# Changes to a minibinder against a Deinococcus transposase

The target was an IS200/IS605 family transposase from Deinococcus.

Target sequence: MHMAGERSTRHAHFNLNYHLVFTPKYRRRSFFGPSRERLMEIFTATCAERDWLIRGMEVMPDHVHIFVSCPPKWSPSDIAKILKGVSARLMLQEFPELRRRGHLWTNAYYVGSAGNISADVIQRYIENQRKAQVDDDGV

Starting binder sequence: MKTDQERAVEILREVAEGIEGMSTAEADAFVKRKAAENPDLFNNYGVDEGEDGELLLTIFLSPHAMYEFTLAELNELLAR

Modelled complex:
Amino acid sequence: MHMAGERSTRHAHFNLNYHLVFTPKYRRRSFFGPSRERLMEIFTATCAERDWLIRGMEVMPDHVHIFVSCPPKWSPSDIAKILKGVSARLMLQEFPELRRRGHLWTNAYYVGSAGNISADVIQRYIENQRKAQVDDDGV
Amino acid sequence: MKTDQERAVEILREVAEGIEGMSTAEADAFVKRKAAENPDLFNNYGVDEGEDGELLLTIFLSPHAMYEFTLAELNELLAR
Repeated sequence: MHMAGERSTRHAHFNLNYHLVFTPKYRRRSFFGPSRERLMEIFTATCAERDWLIRGMEVMPDHVHIFVSCPPKWSPSDIAKILKGVSARLMLQEFPELRRRGHLWTNAYYVGSAGNISADVIQRYIENQRKAQVDDDGV
Repeated sequence: MKTDQERAVEILREVAEGIEGMSTAEADAFVKRKAAENPDLFNNYGVDEGEDGELLLTIFLSPHAMYEFTLAELNELLAR
């Protein structure tokens, strides 16, 4: 059966898509077998409770990529705070060996919803400075 | 007229100078304010407590480019 007329407003009938990356403190390899599977379950349940659609998720031992669609009222910082907070609480309860000074995740996170021209500039600067440092040290 | 690199380095210097002596929570809030004030230059910065209690700055530049610096390492980077 065919549609009601499409009325869209500028107040968004669309979710916003985010690419989030989190890393455990100190880049420690943390997510293997049971801990990897459990983290995936936690993120999935957390998103489902809030009508956030996971479009993709990759849990690597030392970082997580989450592609998520969320209603526009959710800021990237809100989304990151909730995903990190819920997962840290449950993961540290079930896998206490992951605790590092009381925290699972770094305070930083990546959000890929916007262009990052300056990220390339900063990355090149850091890499060039590291090259100069290595060369000076006789490598 | 400042290039994008000069602007970015200047902000990194402001971060390095500004967070010195702060608690981890204060430093983290500071870098997040700097990122919010400069959304075209920065994605996400965070400050955590390092393993020896020092400030540890984490910078995500892309999904695959992540850097961690102690304050000493950041100052050394900026000195060159």

All structures and outcomes here were computed from models of the binding interface, not measured.

## Design 1: D28A+M66P

Grafting D28A+M66P onto the starting binder greatly loosened its predicted grip on the target. Binder D28 had rested against target N107, and M66, in the third strand, against target T23 and R27. The variant could not be placed reliably, so its contacts were unknown. Proline can disrupt a strand, but either change could have been responsible, and neither was kept.

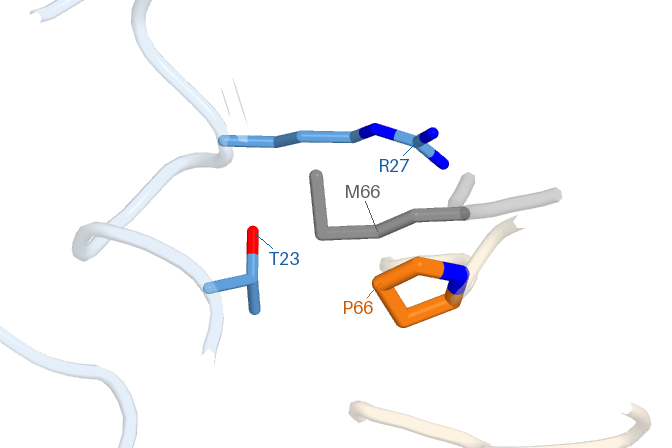
M66P beside target T23 and R27, with the old side chain in gray, the new one in orange and target residues in blue. In every panel, a dashed line is a polar contact in that particular model; only those that persist from model to model count as bonds in the text.

## Design 2: L77F

The sequence containing L77F was predicted to bind about as tightly as the starting binder. In the binder's third helix, phenylalanine lay against target Y125, I126 and Q129 as leucine had, but the position's backbone hydrogen bonds to Y125 and Q129 disappeared. The site seemed to accept either hydrophobic side chain, and the change was not retained.

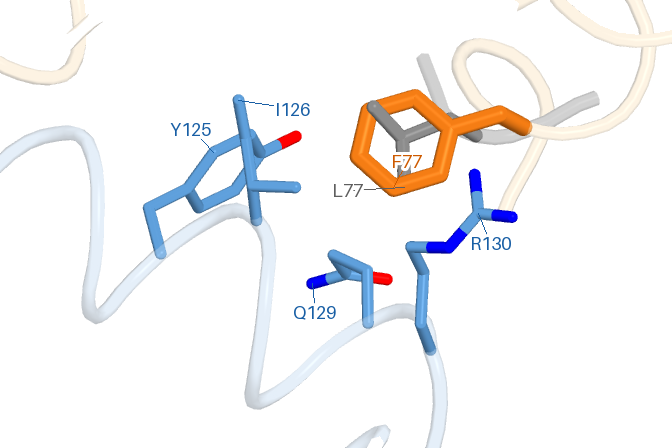
L77F with target Y125, I126, Q129 and R130.

## Design 3: L61K+R80Q

L61K+R80Q made no appreciable difference to predicted binding. In the second strand, K61 exchanged leucine's contact with target I122 for a salt bridge to target D120. At the binder's end, Q80 gave up a salt bridge to target D136 and met target Y125 instead. The binder also shifted on the target. Gains and losses may have cancelled, and the starting sequence stayed in place.

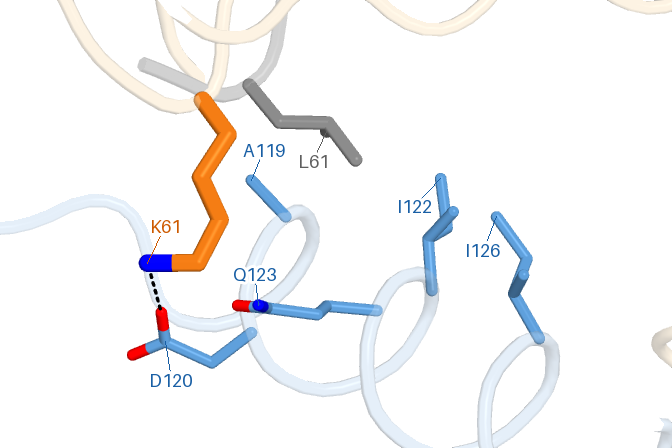
L61K near target A119, D120, I122 and Q123.

## Design 4: Y45M

When Y45M was made in this binder, predicted binding went up. The first-strand tyrosine had only grazed target A108 and I122, and methionine merely brushed A108, so direct contacts did not explain the gain. A slimmer, flexible side chain may have let the sheet settle differently: binder T58 reached target T106, and the backbones of binder E49 and E51 formed new hydrogen bonds to target K25 and Y26. This became the best design so far.

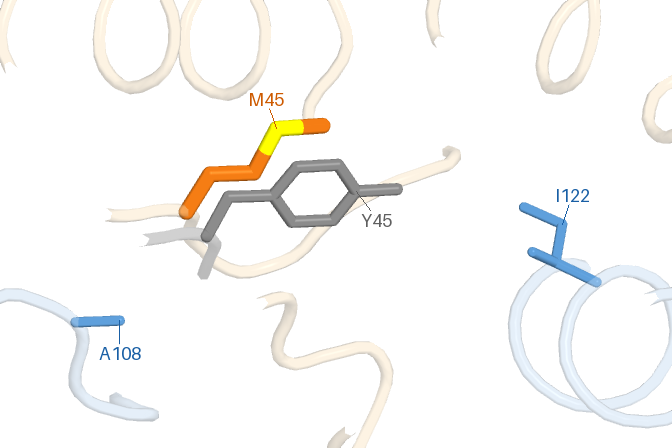
Y45M alongside target A108 and I122.

## Design 5: A8L+N44E+L61S

With A8L+N44E+L61S, the variant fell behind the best design so far in predicted binding. L8, in the first helix, extended its contact from target I122 to V121 and Y125, and E44 kept the hydrogen bond to the backbone of target Y109. Serine at 61, however, largely withdrew from target A119, I122 and Q123. Uncovering this partly hydrophobic surface was a plausible cost, although it was not tested alone. The changes were dropped.

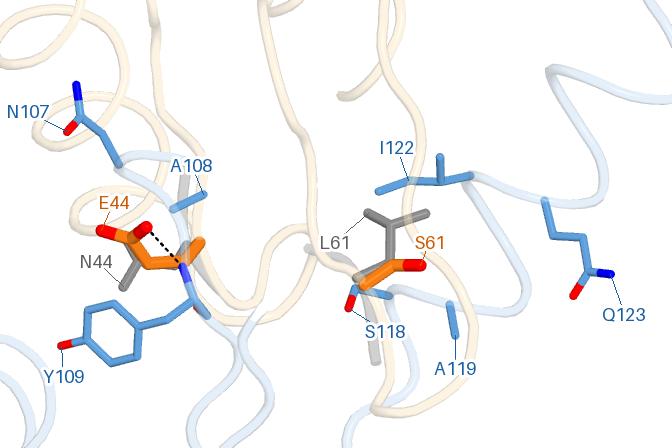
L61S and N44E with target Y109, A119, I122 and Q123.

## Design 6: D40L+L41Y

Predicted affinity declined with D40L+L41Y. In the loop before the first strand, binder position 40 lost its backbone hydrogen bond to target S118, while Y41 kept leucine's contact with target I122 and added S118. The larger side chains may have displaced the loop, trading a hydrogen bond for less useful packing. Neither was carried forward.

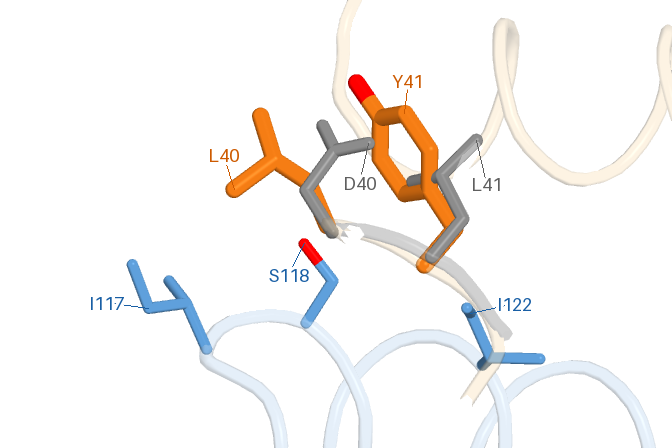
D40L and L41Y beside target I117, S118 and I122.

## Design 7: E54N+F60D+M66I

Adding E54N+F60D+M66I to the best design so far sharply weakened its modelled hold, and the set was discarded. No dependable complex emerged. Beforehand, binder E54 had only skimmed target Y26, M66 had met target T23, R27 and H63, and F60 had covered target V21, T23, A108, Y109 and Y110. Putting a small, charged aspartate on that largely nonpolar sheet was the likeliest problem, though the other changes could have contributed.

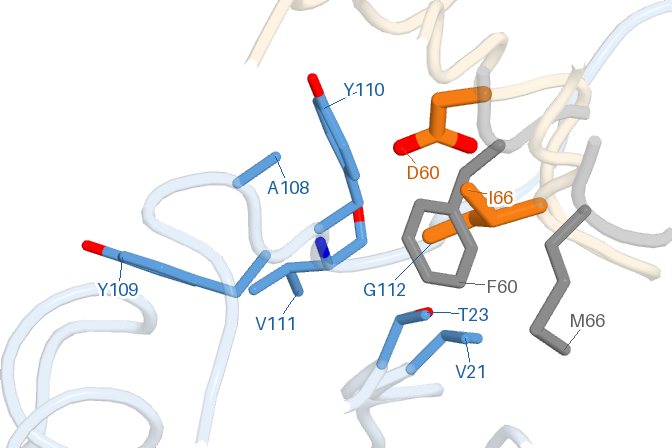
F60D and M66I with target V21, T23, A108, Y109 and Y110.

## Design 8: L61V+S62M+F69E

The sequence carrying L61V+S62M+F69E was predicted to bind far more loosely and was set aside. Its position on the target was too uncertain to read contacts from. Valine shortened the side chain that had covered target A119, I122 and Q123, whereas binder S62 and F69 had made only marginal contact. Replacing F69 with a charge might also have disturbed the binder's own fold.

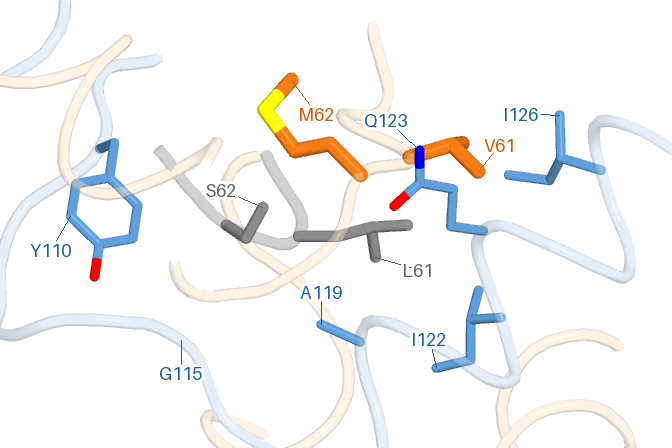
L61V and S62M, laid onto the earlier design's pose, near target Y110, A119, I122 and Q123.

## Design 9: S23T+G46A

S23T+G46A gave a worse predicted binder and was not kept. Binder position 23 had no steady contact in either form. In the first strand, the new methyl group of A46 pressed against target N107 and A108, while binder D28 and K32 lost their contacts with N107. Glycine may have allowed a close approach that even alanine obstructed.

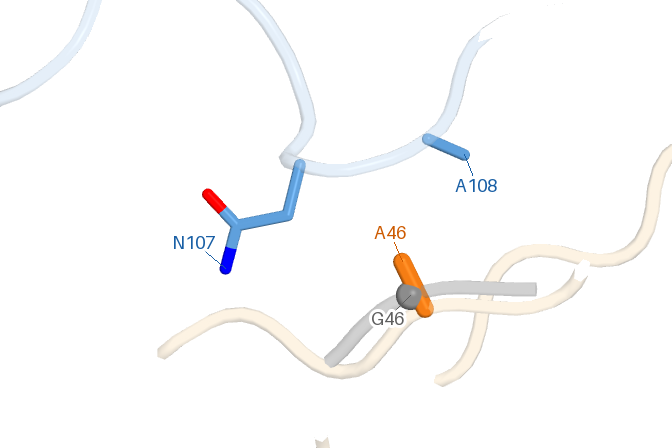
G46A next to target N107 and A108.

## Design 10: D52E+F60W

When D52E+F60W was introduced, predicted binding stayed about level. Binder W60 covered the same target patch as phenylalanine and added a hydrogen bond to the backbone of target A108, while E52, in a loop, made no lasting contact. The patch apparently had room for a larger aromatic ring, but the pair brought no net benefit and was not adopted.

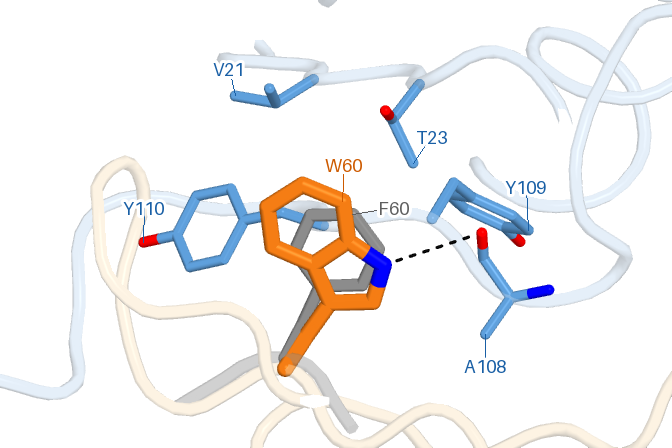
F60W with target V21, T23, A108, Y109 and Y110.

## Design 11: N43H+E51Q+D52Q

N43H+E51Q+D52Q left the best design so far as much the stronger predicted binder. H43 preserved the contact with target Y110 and the hydrogen bond to the backbone of target V111. Q51, however, lost the salt bridge to target R28, and Q52 remained at the fringe of target R101. Removing two negative charges from a loop facing these arginines probably hurt, although the histidine could not be ruled out. None of the changes was kept.

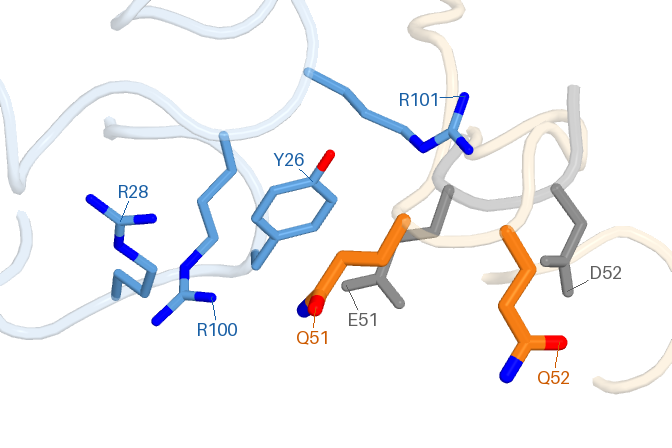
E51Q and D52Q near target Y26, R28, R100 and R101.

## Design 12: M45R+F60K

Computed affinity fell steeply with M45R+F60K, and the pair was dropped. The model gave no trustworthy arrangement of the two proteins. As in design 7, a charge had replaced the binder's ring over target V21, A108 and Y110, suggesting that this patch disfavored charge of either sign. Arginine at 45, where methionine had brushed target A108, may have added to the cost.

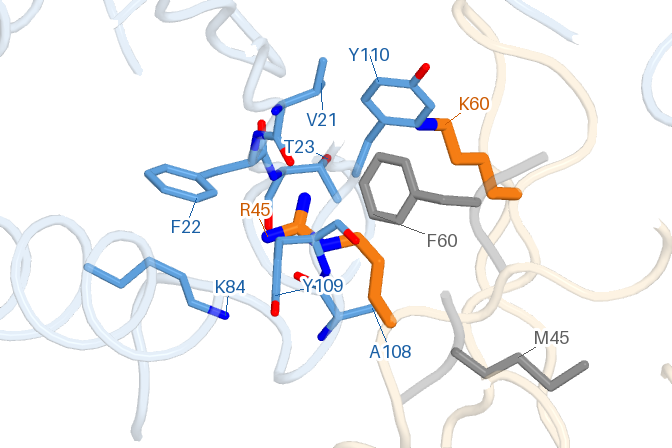
F60K and M45R, laid onto the earlier design's pose, with target V21, T23, K84, A108 and Y110.

## Design 13: S23T+L61I+M66K

Grafting S23T+L61I+M66K onto the best design so far loosened its predicted grip. Binder position 23 again made no steady contact, and I61 retained target A119 and I122 but lost Q123. K66 brought a positive charge close to target R27. Repulsion and reduced packing were both plausible causes, and the set was not retained.

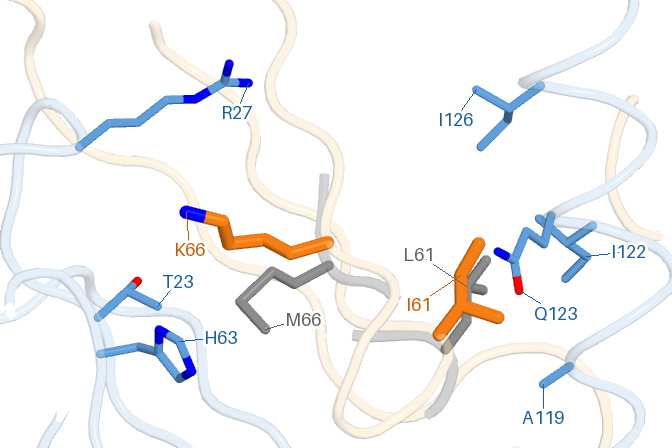
L61I and M66K with target T23, R27, A119, I122 and Q123.

## Design 14: D52E+A72E

The sequence containing D52E+A72E bound with essentially unchanged predicted tightness. Binder E52 preserved the negative charge at the edge of target R101, and position 72, in the third helix, had no consistent target contact before or after. The result fitted their peripheral locations, and neither was carried forward here.

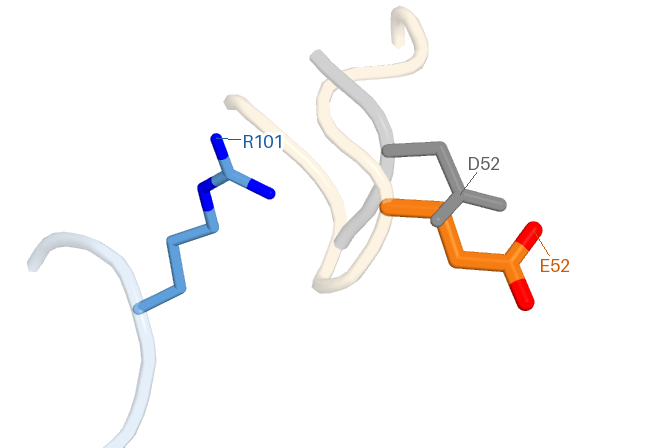
D52E beside target R101.

## Design 15: E51D+L77F

E51D+L77F produced a better predicted binder. The shorter D51 let go of target R101 but kept the salt bridge to target R28 and gained another to K25. F77 added target Y125 to the I126 and Q129 contacts that leucine made in this background. Since L77F alone had been neutral, aspartate was the more likely contributor, but that earlier test lacked Y45M. Both changes entered the best design so far.

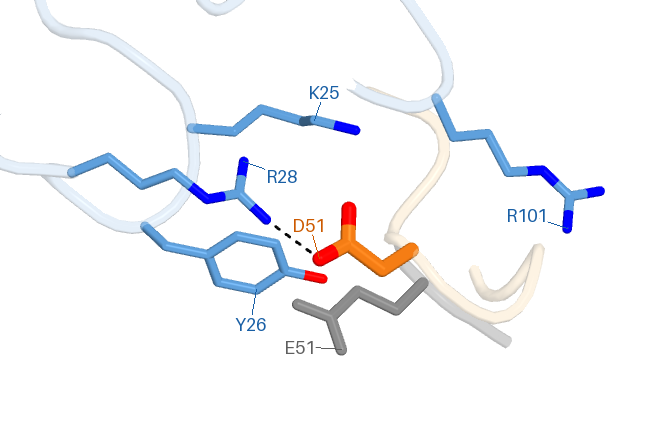
E51D among target K25, Y26, R28 and R101.

## Design 16: M45A+M66P

With M45A+M66P in the binder, predicted binding held roughly steady. A45 only brushed target A108, and P66 kept methionine's contacts with target T23 and R27. Proline was thus tolerated here, which pointed toward D28A, or the combination, as the trouble in design 1, although the backgrounds differed. The pair was not adopted.

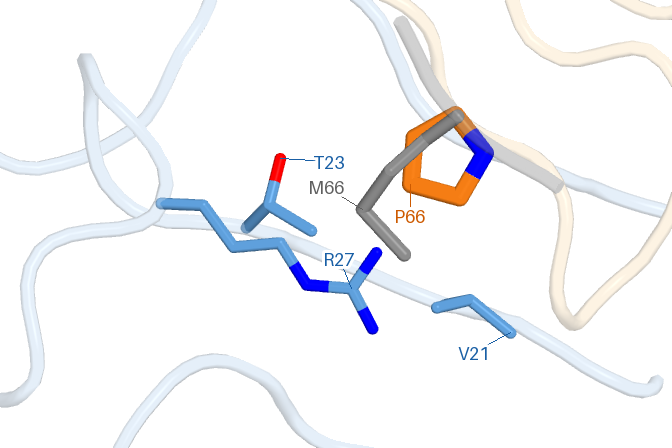
M66P with target V21, T23 and R27.

## Design 17: P39N+G50Q+E68V

Against P39N+G50Q+E68V, the best design so far remained the better predicted binder and was retained. Binder N39 stayed marginal, and Q50 gained packing against target Y26. V68, in the third strand, still touched Y26 but could not hydrogen-bond to its backbone as glutamate had. The salt bridge from binder D51 to target K25 also vanished. Either the nonpolar valine or the loss of a flexible glycine beside D51 could have mattered.

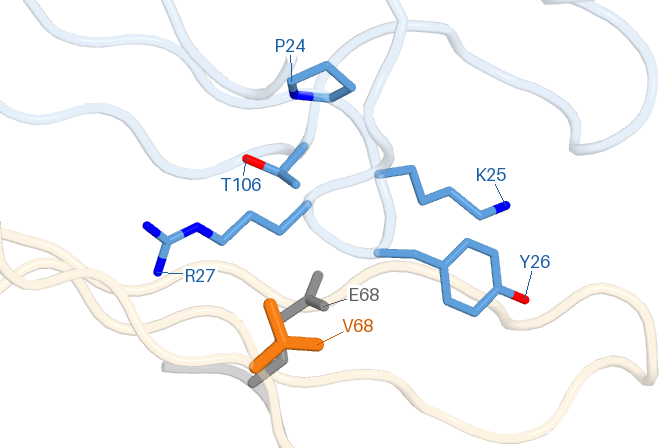
E68V near target P24, K25, Y26 and R27.

## Design 18: V47S+S62F+M66W

Predicted affinity with V47S+S62F+M66W showed no real departure from the best design so far. Binder S47 kept its hydrogen bond to target N107, which came from the binder's backbone. F62 spread onto target A119, D120 and Q123, and W66 added target H63, while binder D40 lost its bond to target S118. Extra aromatic contact brought no net gain, and the changes were left out.

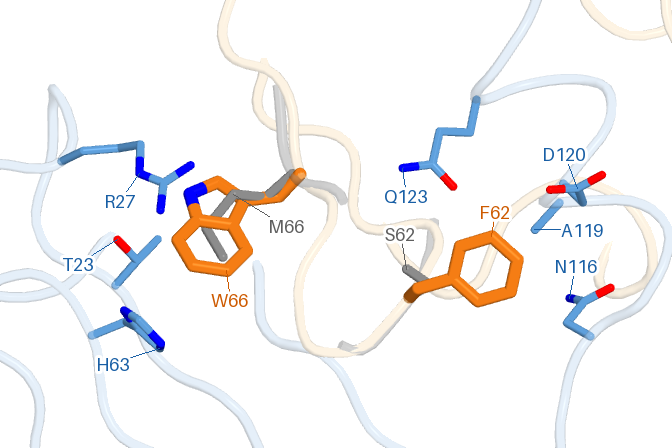
M66W and S62F with target T23, R27, H63, A119, D120 and Q123.

## Design 19: D52E+M66Q+E68Q

Adding D52E+M66Q+E68Q improved the modelled grip, and all three changes were kept. Binder Q66 retained its packing against target T23 and R27 and added a hydrogen bond to T23. Q68 lost a backbone bond to target R130 but hydrogen-bonded to the backbones of target P24 and Y26 and lay along K25, Y26 and R27. Glutamine both donates and accepts hydrogen bonds, which may have suited this polar loop. E52 stayed peripheral, so the glutamines were the likelier source of the gain, though neither was isolated.

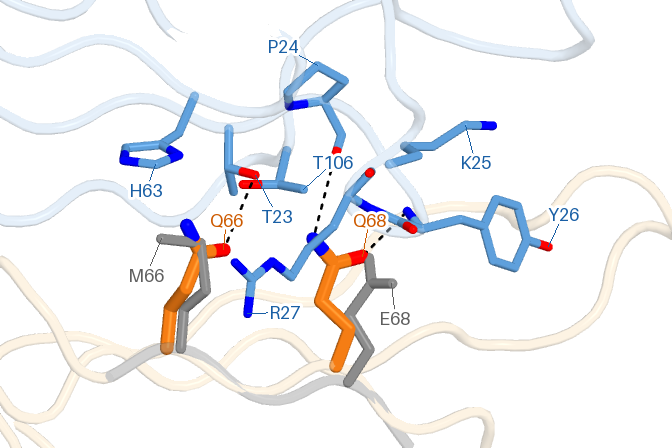
E68Q and M66Q beside target T23, P24, K25, Y26 and R27.

## The final design and what the target favors

Design 19 was the best overall. It carried Y45M+E51D+D52E+M66Q+E68Q+L77F, had a confidently modelled interface and was predicted to bind far better than the start.

Final binder sequence: MKTDQERAVEILREVAEGIEGMSTAEADAFVKRKAAENPDLFNNMGVDEGDEGELLLTIFLSPHAQYQFTLAELNEFLAR

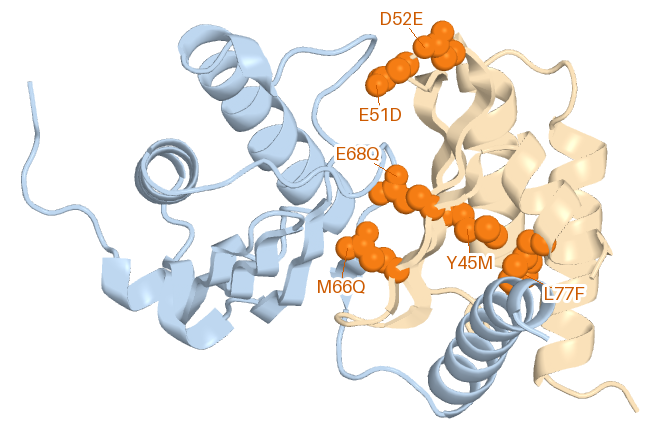
The whole final complex, with the target in pale blue, the binder in pale orange and side chains that differ from the start as orange spheres.

The predictions favored hydrophobic cover on two target surfaces. The sheet around target V21, A108 and Y110 suited an aromatic residue at binder position 60, either phenylalanine or tryptophan. The target helix bearing I122, Y125 and I126 suited leucine at binder 61 and leucine or phenylalanine at 77. Lysine at 61 was tolerated in a design where it reached target D120, whereas serine, valine and isoleucine appeared only in weaker predicted binders, always with other changes.

Along the target's basic loop from K25 to R28, the predictions favored polar partners: an acid at binder 51, an acidic neighbor at 52, and glutamines at 66 and 68, although position 66 accepted varied uncharged residues. The binder's first strand, hydrogen-bonded to target N107, Y109 and V111, fared best with glycine at 46 and with methionine in place of tyrosine at 45, where alanine also seemed acceptable.

The features to avoid, inferred mostly from combined changes, were charge at binder 60, lysine at 66 beside target R27, neutralizing positions 51 and 52, and disturbing the binder's contacts with target N107. Added bulk did not reliably raise predicted binding, even when it touched more of the target.